# A nanobody against a Streptomyces DUF2267 protein

The target was a DUF2267 domain-containing protein from Streptomyces.

Target sequence: MTFEQLLEKVRYEGAYPARAQAEEVVHAVLAAFGRQLTGDEHVELTARLPQEAAVSFTTEIPAIEPLTGWGFVKDLASHTGGTAATTRWDTGTVLRVVAQLAGEELISRSIVQLPWLRTAVRPR

Starting nanobody, numbered sequentially along the chain: DVQLVESGGGLVQPGGSLRLSCAASESISSIKLLAWYRQGPGEQRELVAVIVGEDRTLYADSVKGRFTISRDNAKNMVYLLMSNLRPEDTAVYYCNRLSGSPWGQGTQVTVSS

Modelled complex:
Amino acid sequence: MTFEQLLEKVRYEGAYPARAQAEEVVHAVLAAFGRQLTGDEHVELTARLPQEAAVSFTTEIPAIEPLTGWGFVKDLASHTGGTAATTRWDTGTVLRVVAQLAGEELISRSIVQLPWLRTAVRPR
Amino acid sequence: DVQLVESGGGLVQPGGSLRLSCAASESISSIKLLAWYRQGPGEQRELVAVIVGEDRTLYADSVKGRFTISRDNAKNMVYLLMSNLRPEDTAVYYCNRLSGSPWGQGTQVTVSS
């Protein structure tokens, strides 16, 4: 899957009005998600993403104390200016599309400490 | 943990080239992700390049086509070959692996006319 195909899927599934908005959402979610993962899952996902997404995902080195639970939602919302609801929608949309691209089992292992995301990223 | 030490920085004219080196204290053959970051004066640290496995490379848009990341497992080295350097490439350059490890001291690159 190319980055353009990833953006088109995100735009459609997230009901974003334009490619530019979908692209901003993808970059913000992936940067925030990259801070939460260490070890093999981060490496495996980086290897499976299109280059532009992989760059966003590796923008920051994972934090020593990764955010868990709703702290992740609050942190991302504060960076984007969104609400908790729009942030959950954006995160779920992006990670669901990424799971289709990179593998649902990999994403399931990657979000084990964020149980609210497991509901949001389930297929169909 | 693996220690990573940057070197090879210096003063260079615009349009010039420079190769940065990152020496590892032990074997890097098992390290699947290695990266270069940079921090300019008053700037946040930003991604420059990543090598994933042996040969998949990723670049920030600002350096794509000008910089090349590579690794030499036999020498325990990671390299950043920088070409067509611009004043905005002036920064301290750091190598790291994706593990939450502390940053090294970095190596200064100054591009000045």
């Amino acid at each position: 899957m190319t980055f353009e195909q990833l953006l088109e899927k995100v735009r459609y599934e997230g009901a974003y009005p334009a490619r530019a908005q979908a692209e901003e959402v993808v970059h913000a979610v992936l940067a925030a998600f990259g801070r939460q993962l260490t070890g093999d899952e981060h490496v495996e996902l980086t290897a499976r993403l299109p280059q532009e997404a992989a760059v966003s995902f590796t923008t920051e080195i994972p934090a020593i104390e990764p955010l868990t639970g709703w702290g992740f939602v609050k942190d991302l919302a504060s960076h984007t200016g969104g609400t908790a609801a729009t942030t959950r929608w954006d995160t779920g949309t992006v990670l669901r599309v990424v799971a289709q691209l990179a593998g649902e089992e990999l994403i399931s292992r990657s979000i084990v400490q964020l149980p609210w995301l497991r509901t949001a990223v389930r297929p169909r | 943990d693996v220690q990573l030490v940057e070197s090879g920085g210096g003063l260079v004219q615009p349009g010039g080239s420079l190769r940065l080196s990152c020496a590892a204290s032990e074997s890097i053959s098992s390290i699947k992700l290695l990266a270069w970051y940079r921090q300019g004066p008053g700037e946040q640290r930003e991604l420059v390049a990543v090598i994933v496995g042996e040969d998949r490379t990723l670049y920030a848009d600002s350096v794509k086509g000008r910089f090349t990341i590579s690794r030499d497992n036999a020498k325990n080295m990671v390299y950043l070959l920088m070409s067509n350097l611009r004043p905005e490439d002036t920064a301290v350059y750091y190598c790291n692996r994706l593990s939450g490890s502390p940053w090294g001291q970095g190596t200064q690159v100054t591009v000045s006319s």

All the structures and binding outcomes that follow were computed, not measured.

## CDR3 and CDR2

The first mutant, L98D, was predicted to bind worse than the starting design, which remained the parent. In the binder's CDR3, L98 had rested against target H42, I61 and P62, whereas the aspartate met only target V43. A charged carboxylate was probably a poor match for this largely nonpolar patch.

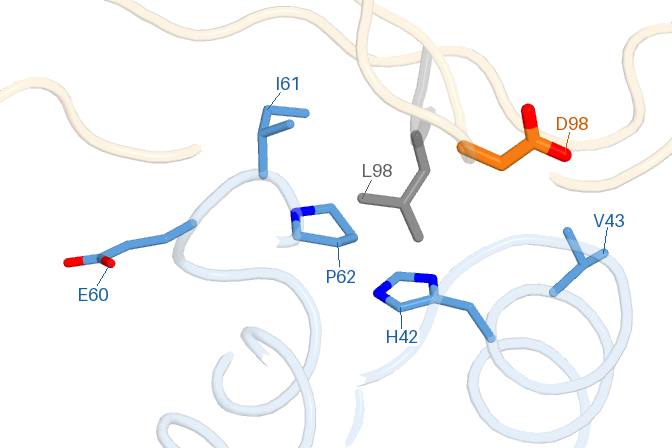
L98D beside target H42, V43, E60, I61 and P62, with the old side chain in gray, the new one in orange and the target's residues in blue. Dashes in these pictures mark polar contacts in a single prediction; a bond that most other predictions lack is treated as absent in the text.

Next came L58K/L98I, which the model made less likely to bind. Binder L58, in CDR2, had lain against Q51 and A54 on a target helix. The mutant could not be placed reliably, so there were no new contacts to examine, but a lysine may have covered that surface less well than a leucine.

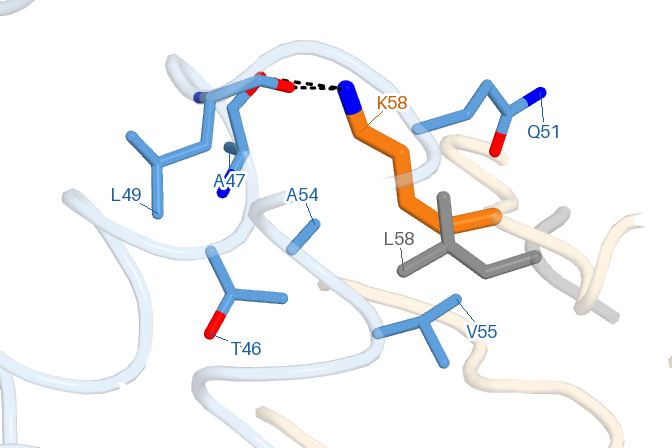
L58K with target T46, A47, L49, Q51, A54 and V55.

N96L left predicted binding about the same and was not kept. Asparagine and leucine both leaned on target I61, so a more hydrophobic side chain at this CDR3 position brought no evident gain.

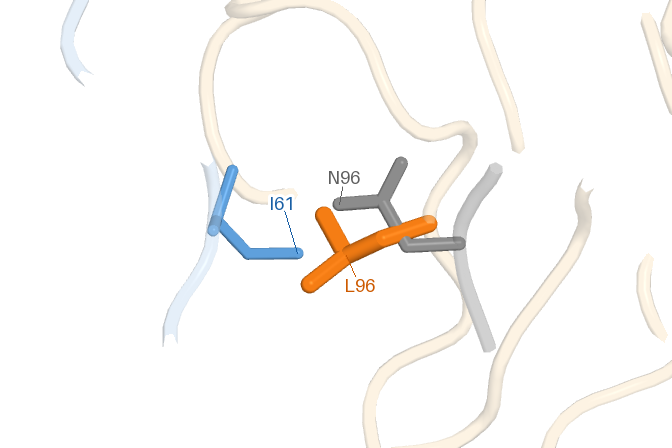
N96L next to target I61.

With R56N/S99G, the nanobody was expected to bind worse. Binder R56 had hydrogen-bonded to the backbone of target T46, A47 and L49, but the shorter asparagine only grazed A47. Position 99 traded a faint contact with target I61 for one with T38. Elsewhere, binder K32 gained a salt bridge to target D40, and binder L33 lost its packing against target T46. The missing hydrogen bonds seemed the likeliest cause, though the mutations were not separated.

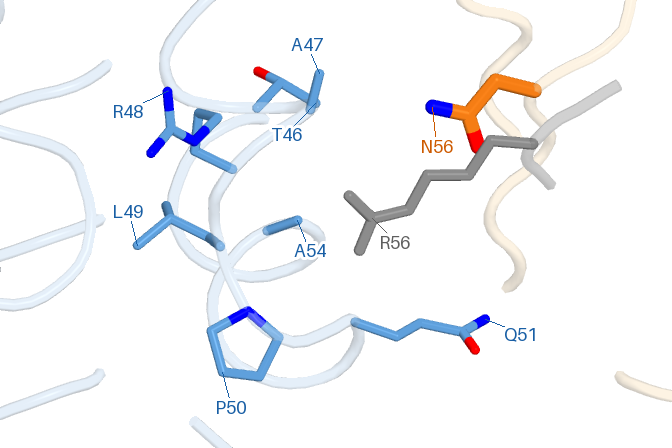
R56N with target T46 through Q51 and A54.

G53S/G100R was predicted to bind better and became the parent. Position 53 had no lasting contact with the target as either glycine or serine. In CDR3, G100 had merely brushed target I61, P62 and I64. The arginine hydrogen-bonded to the backbone of target Q36 and A63 and lay against T38, P62, I64 and P66. Arginine offers a long stem for packing and a tip rich in hydrogen-bond donors, which plausibly suited this site, although a contribution from binder S53 could not be excluded.

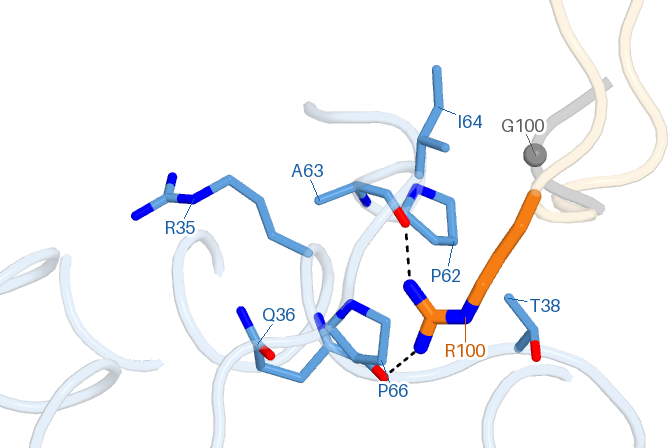
G100R among target R35, Q36, T38, P62, A63, I64 and P66.

## The edges of the interface

The mutant E54D/S99D was less likely to bind than this new parent, by the model. Neither acid at position 54 engaged the target steadily. At 99, light contact with target T38, I61 and P62 became equally light contact with T38, G39 and P62. Such small differences did not explain the loss.

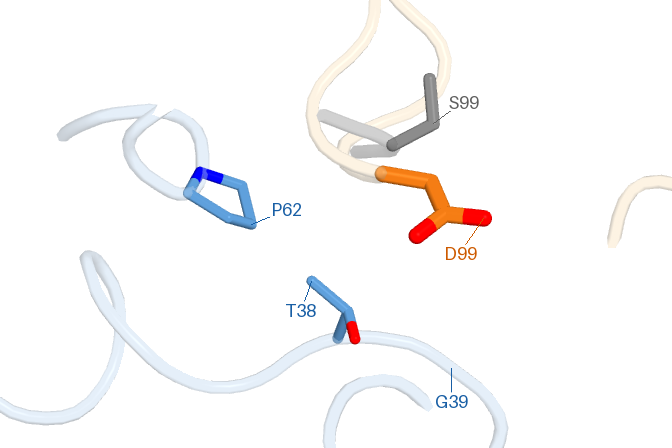
S99D near target T38, G39 and P62.

In CDR1, I28L made no appreciable difference to predicted binding, and the parent stayed as it was. Neither isomer held a contact with the target, consistent with a conservative swap outside the binding surface.

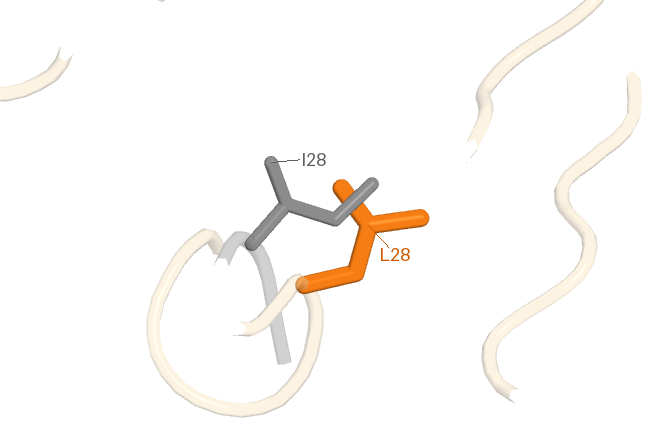
I28L, with no target residue near enough to be drawn.

## Facing the target's helices and loops

R56K/L98G was predicted to bind worse. The lysine preserved the arginine's hydrogen bonds to the backbone of target A47 and L49, along with its packing on A47. Binder L98, which in this parent sat against target T58, I61 and P62, gave way to a glycine that only skimmed H42, I61 and P62. The visible loss was at 98, but that did not establish which mutation was responsible, or whether it took both.

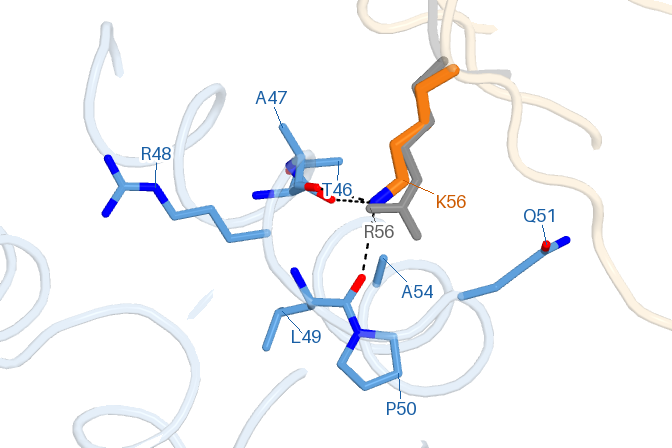
R56K alongside target T46 through Q51 and A54.

The model also rated V52I less likely to bind. Valine and isoleucine both met target T46, yet two contacts disappeared elsewhere: binder N96 with target I61, and binder R100 with target I64. Perhaps one extra carbon in CDR2 shifted the nanobody enough to loosen CDR3.

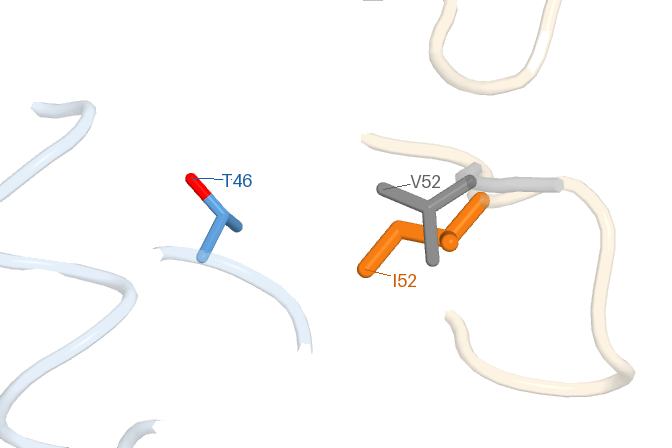
V52I against target T46.

For N96L/R100A, the prediction was worse binding. The leucine stayed on target I61, but the alanine kept none of the arginine's contacts, giving up the hydrogen bonds to target Q36 and A63 and the packing along T38, P62, I64 and P66. Binder L98 also came away from target I61. Because N96L alone had been neutral in the starting design, removing the arginine was the more probable cause.

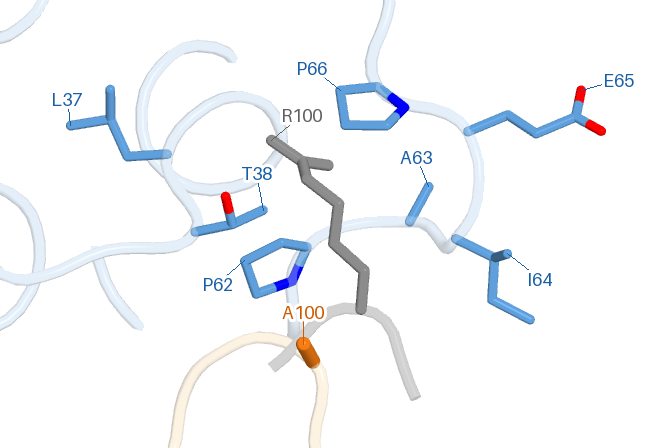
R100A with target L37, T38 and P62 through P66.

S53G/R56D was far less likely to bind, by the model, and yielded no trustworthy arrangement of the complex. S53G simply restored the starting residue at a position without steady contacts. R56D, however, put an acid where the arginine had bonded to the backbone of target A47 and L49. A carboxylate cannot donate hydrogen bonds to carbonyl oxygens and tends to repel them, which made R56D the stronger suspect.

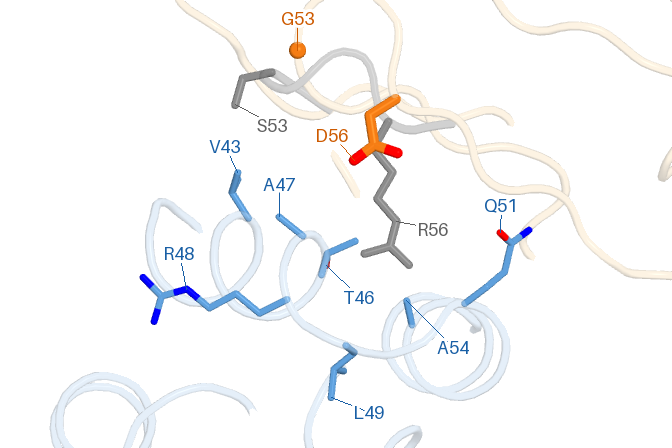
S53G/R56D laid onto the parent's pose, with target V43, T46 through L49, Q51 and A54.

Further along CDR2, Y59M was expected to bind worse. Tyrosine and methionine each made only glancing contact with target Q51 and V55, so the interface offered no explanation. The aromatic ring may have helped support the nanobody's own structure.

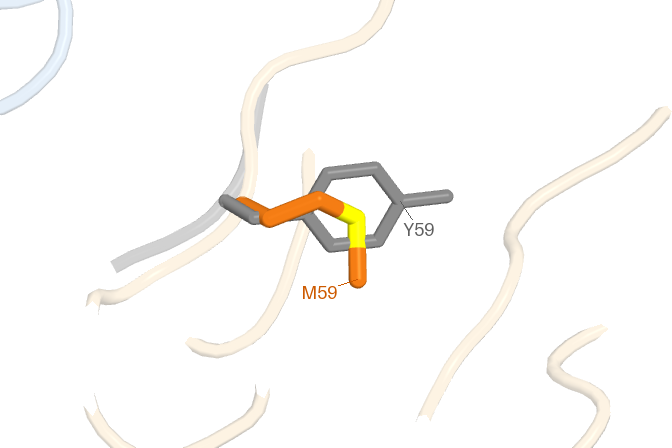
Y59M, with no target residue close enough to show.

L98G on its own came out about as likely to bind as the parent in the model, and was not carried forward. Packing against target T58, I61 and P62 dwindled to light touches on H42, I61 and P62, while binder V52 gained a contact with target A47 that may have compensated. Losing the leucine was therefore not enough to account for the earlier R56K/L98G result.

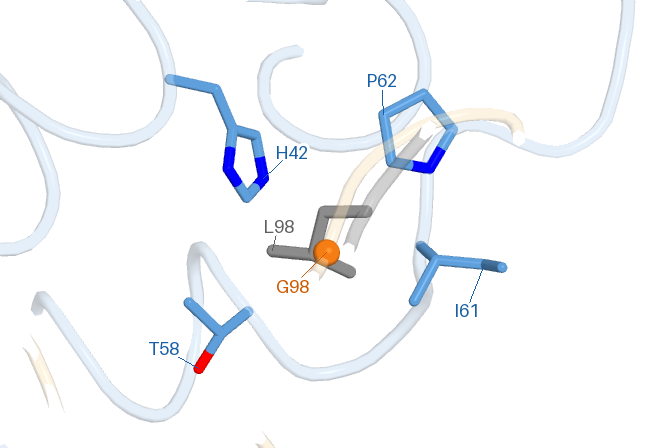
L98G facing target H42, T58, I61 and P62.

K32P/L98K was predicted to bind worse. In CDR1, the proline still met target V43, as K32 had. The new lysine at 98 hydrogen-bonded to target H42 and the backbone of G34 and E60, and pressed against H42, T58 and P62, though no longer I61. Those bonds may not have repaid the cost of taking a charge out of water, or the proline may have strained CDR1.

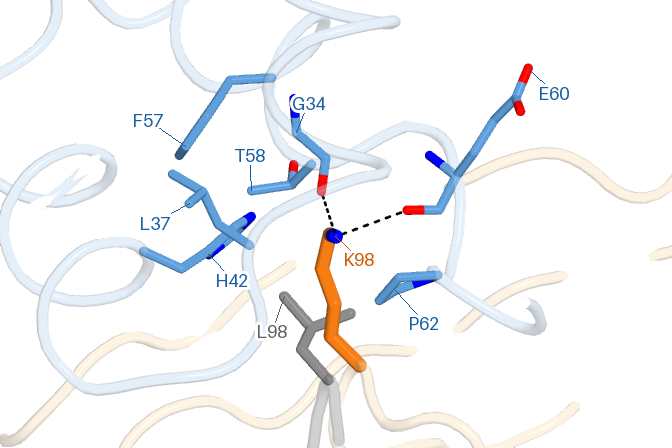
L98K among target G34, L37, H42, F57, T58, E60 and P62.

Two tyrosines, L33Y/R100Y, made the nanobody far less likely to bind, according to the model. In the parent, L33 had fitted against target V43 and T46, while R100 had bridged the backbone of target Q36 and A63. No dependable pose emerged for the mutant. A bulky ring might have crowded the helix at the first site or failed to reproduce the arginine's bonds at the second.

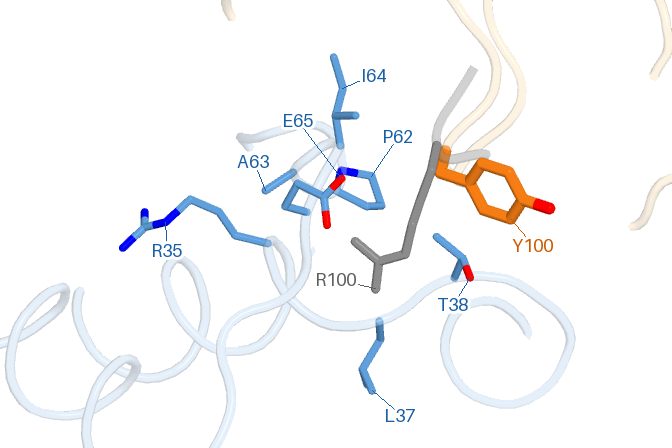
R100Y laid onto the parent's pose, with target R35, L37, T38 and P62 through E65.

T57W/S99K was likewise predicted to bind far worse. Binder T57 had only grazed target Q51, and binder S99 had lightly touched target T38, I61 and P62. The mutant's placement was too uncertain to give contacts. With so little to lose at either position, the trouble may have come from added bulk or charge.

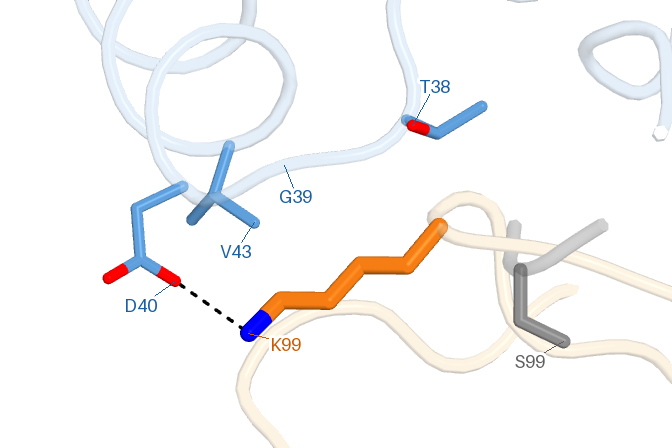
S99K near target T38, G39, D40 and V43.

L98I, this time alone, was more likely to bind by the model and became the parent. The isoleucine retained target T58 and P62 and exchanged I61 for H42. It is about as hydrophobic as leucine but branches closer to the backbone, a shape that apparently fitted this patch better. That cast suspicion on L58K in the earlier L58K/L98I mutant, although the parent had changed in between.

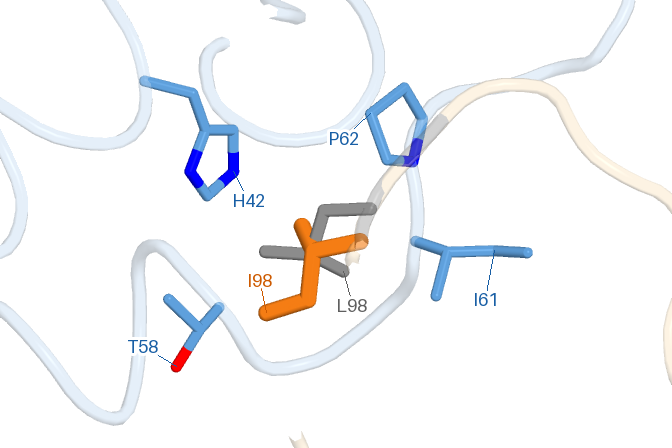
L98I beside target H42, T58, I61 and P62.

On that parent, I28L/R56K was predicted to bind better, and both mutations were kept. Position 28 still had no steady target contact. The lysine gave up the arginine's packing on target A47 but hydrogen-bonded to the backbone of T46 as well as A47 and L49, and binder I98 gained target I61. Lysine's compact ammonium group may have nestled well among those carbonyls. Still, I28L had been neutral alone and R56K had fared worse alongside L98G, so the benefit probably depended on the surrounding sequence.

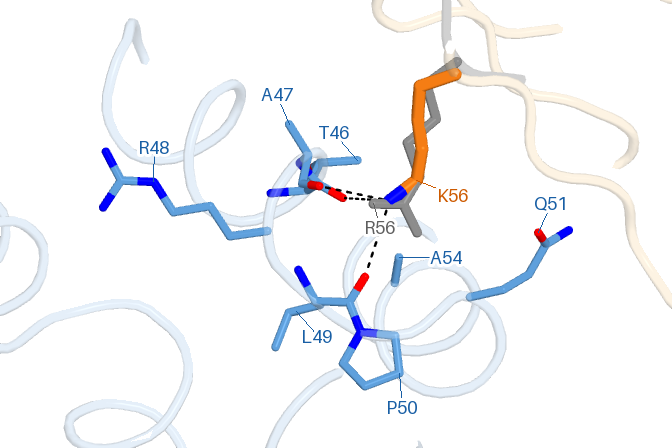
R56K facing target T46 through Q51 and A54.

## The whole interface

The best design was this last mutant, carrying I28L/G53S/R56K/L98I/G100R. It was predicted to bind far better than the starting nanobody, and its interface was modelled with confidence.

Final sequence: DVQLVESGGGLVQPGGSLRLSCAASESLSSIKLLAWYRQGPGEQRELVAVIVSEDKTLYADSVKGRFTISRDNAKNMVYLLMSNLRPEDTAVYYCNRISRSPWGQGTQVTVSS

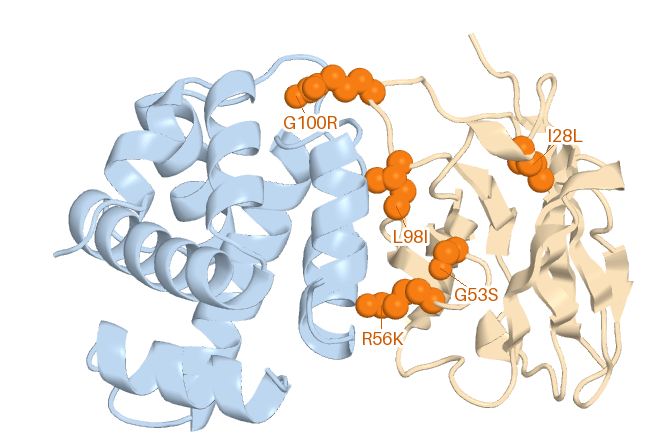
The final complex, with the target in pale blue, the binder in pale orange and the side chains that differ from the start as orange spheres.

So what did this target want from a binder? The predictions favored two long, positively charged hydrogen-bond donors reaching its backbone: lysine or arginine at binder 56 for target T46, A47 and L49, and arginine at binder 100 for target Q36 and A63.

They also favored nonpolar packing around target I61 and P62, with isoleucine the best residue tried at binder 98. Binder Y37, N96 and W103 all met target I61, and Y37 also bonded to the backbone of target T58. Along the target's helices, modest aliphatic side chains served: binder L33 and V52 covered target V43, T46 and A47, while binder L47 and L58 covered target Q51, A54, V55 and T58. Binder K32 added a salt bridge to target D40.

The predictions disfavored aspartate at binder 98, isoleucine at 52 and methionine at 59. On the less direct evidence of paired mutations, they also argued against short or acidic residues at 56, replacing R100, lysine at 58 or 98, charge at 99, and large rings at 33 or 57.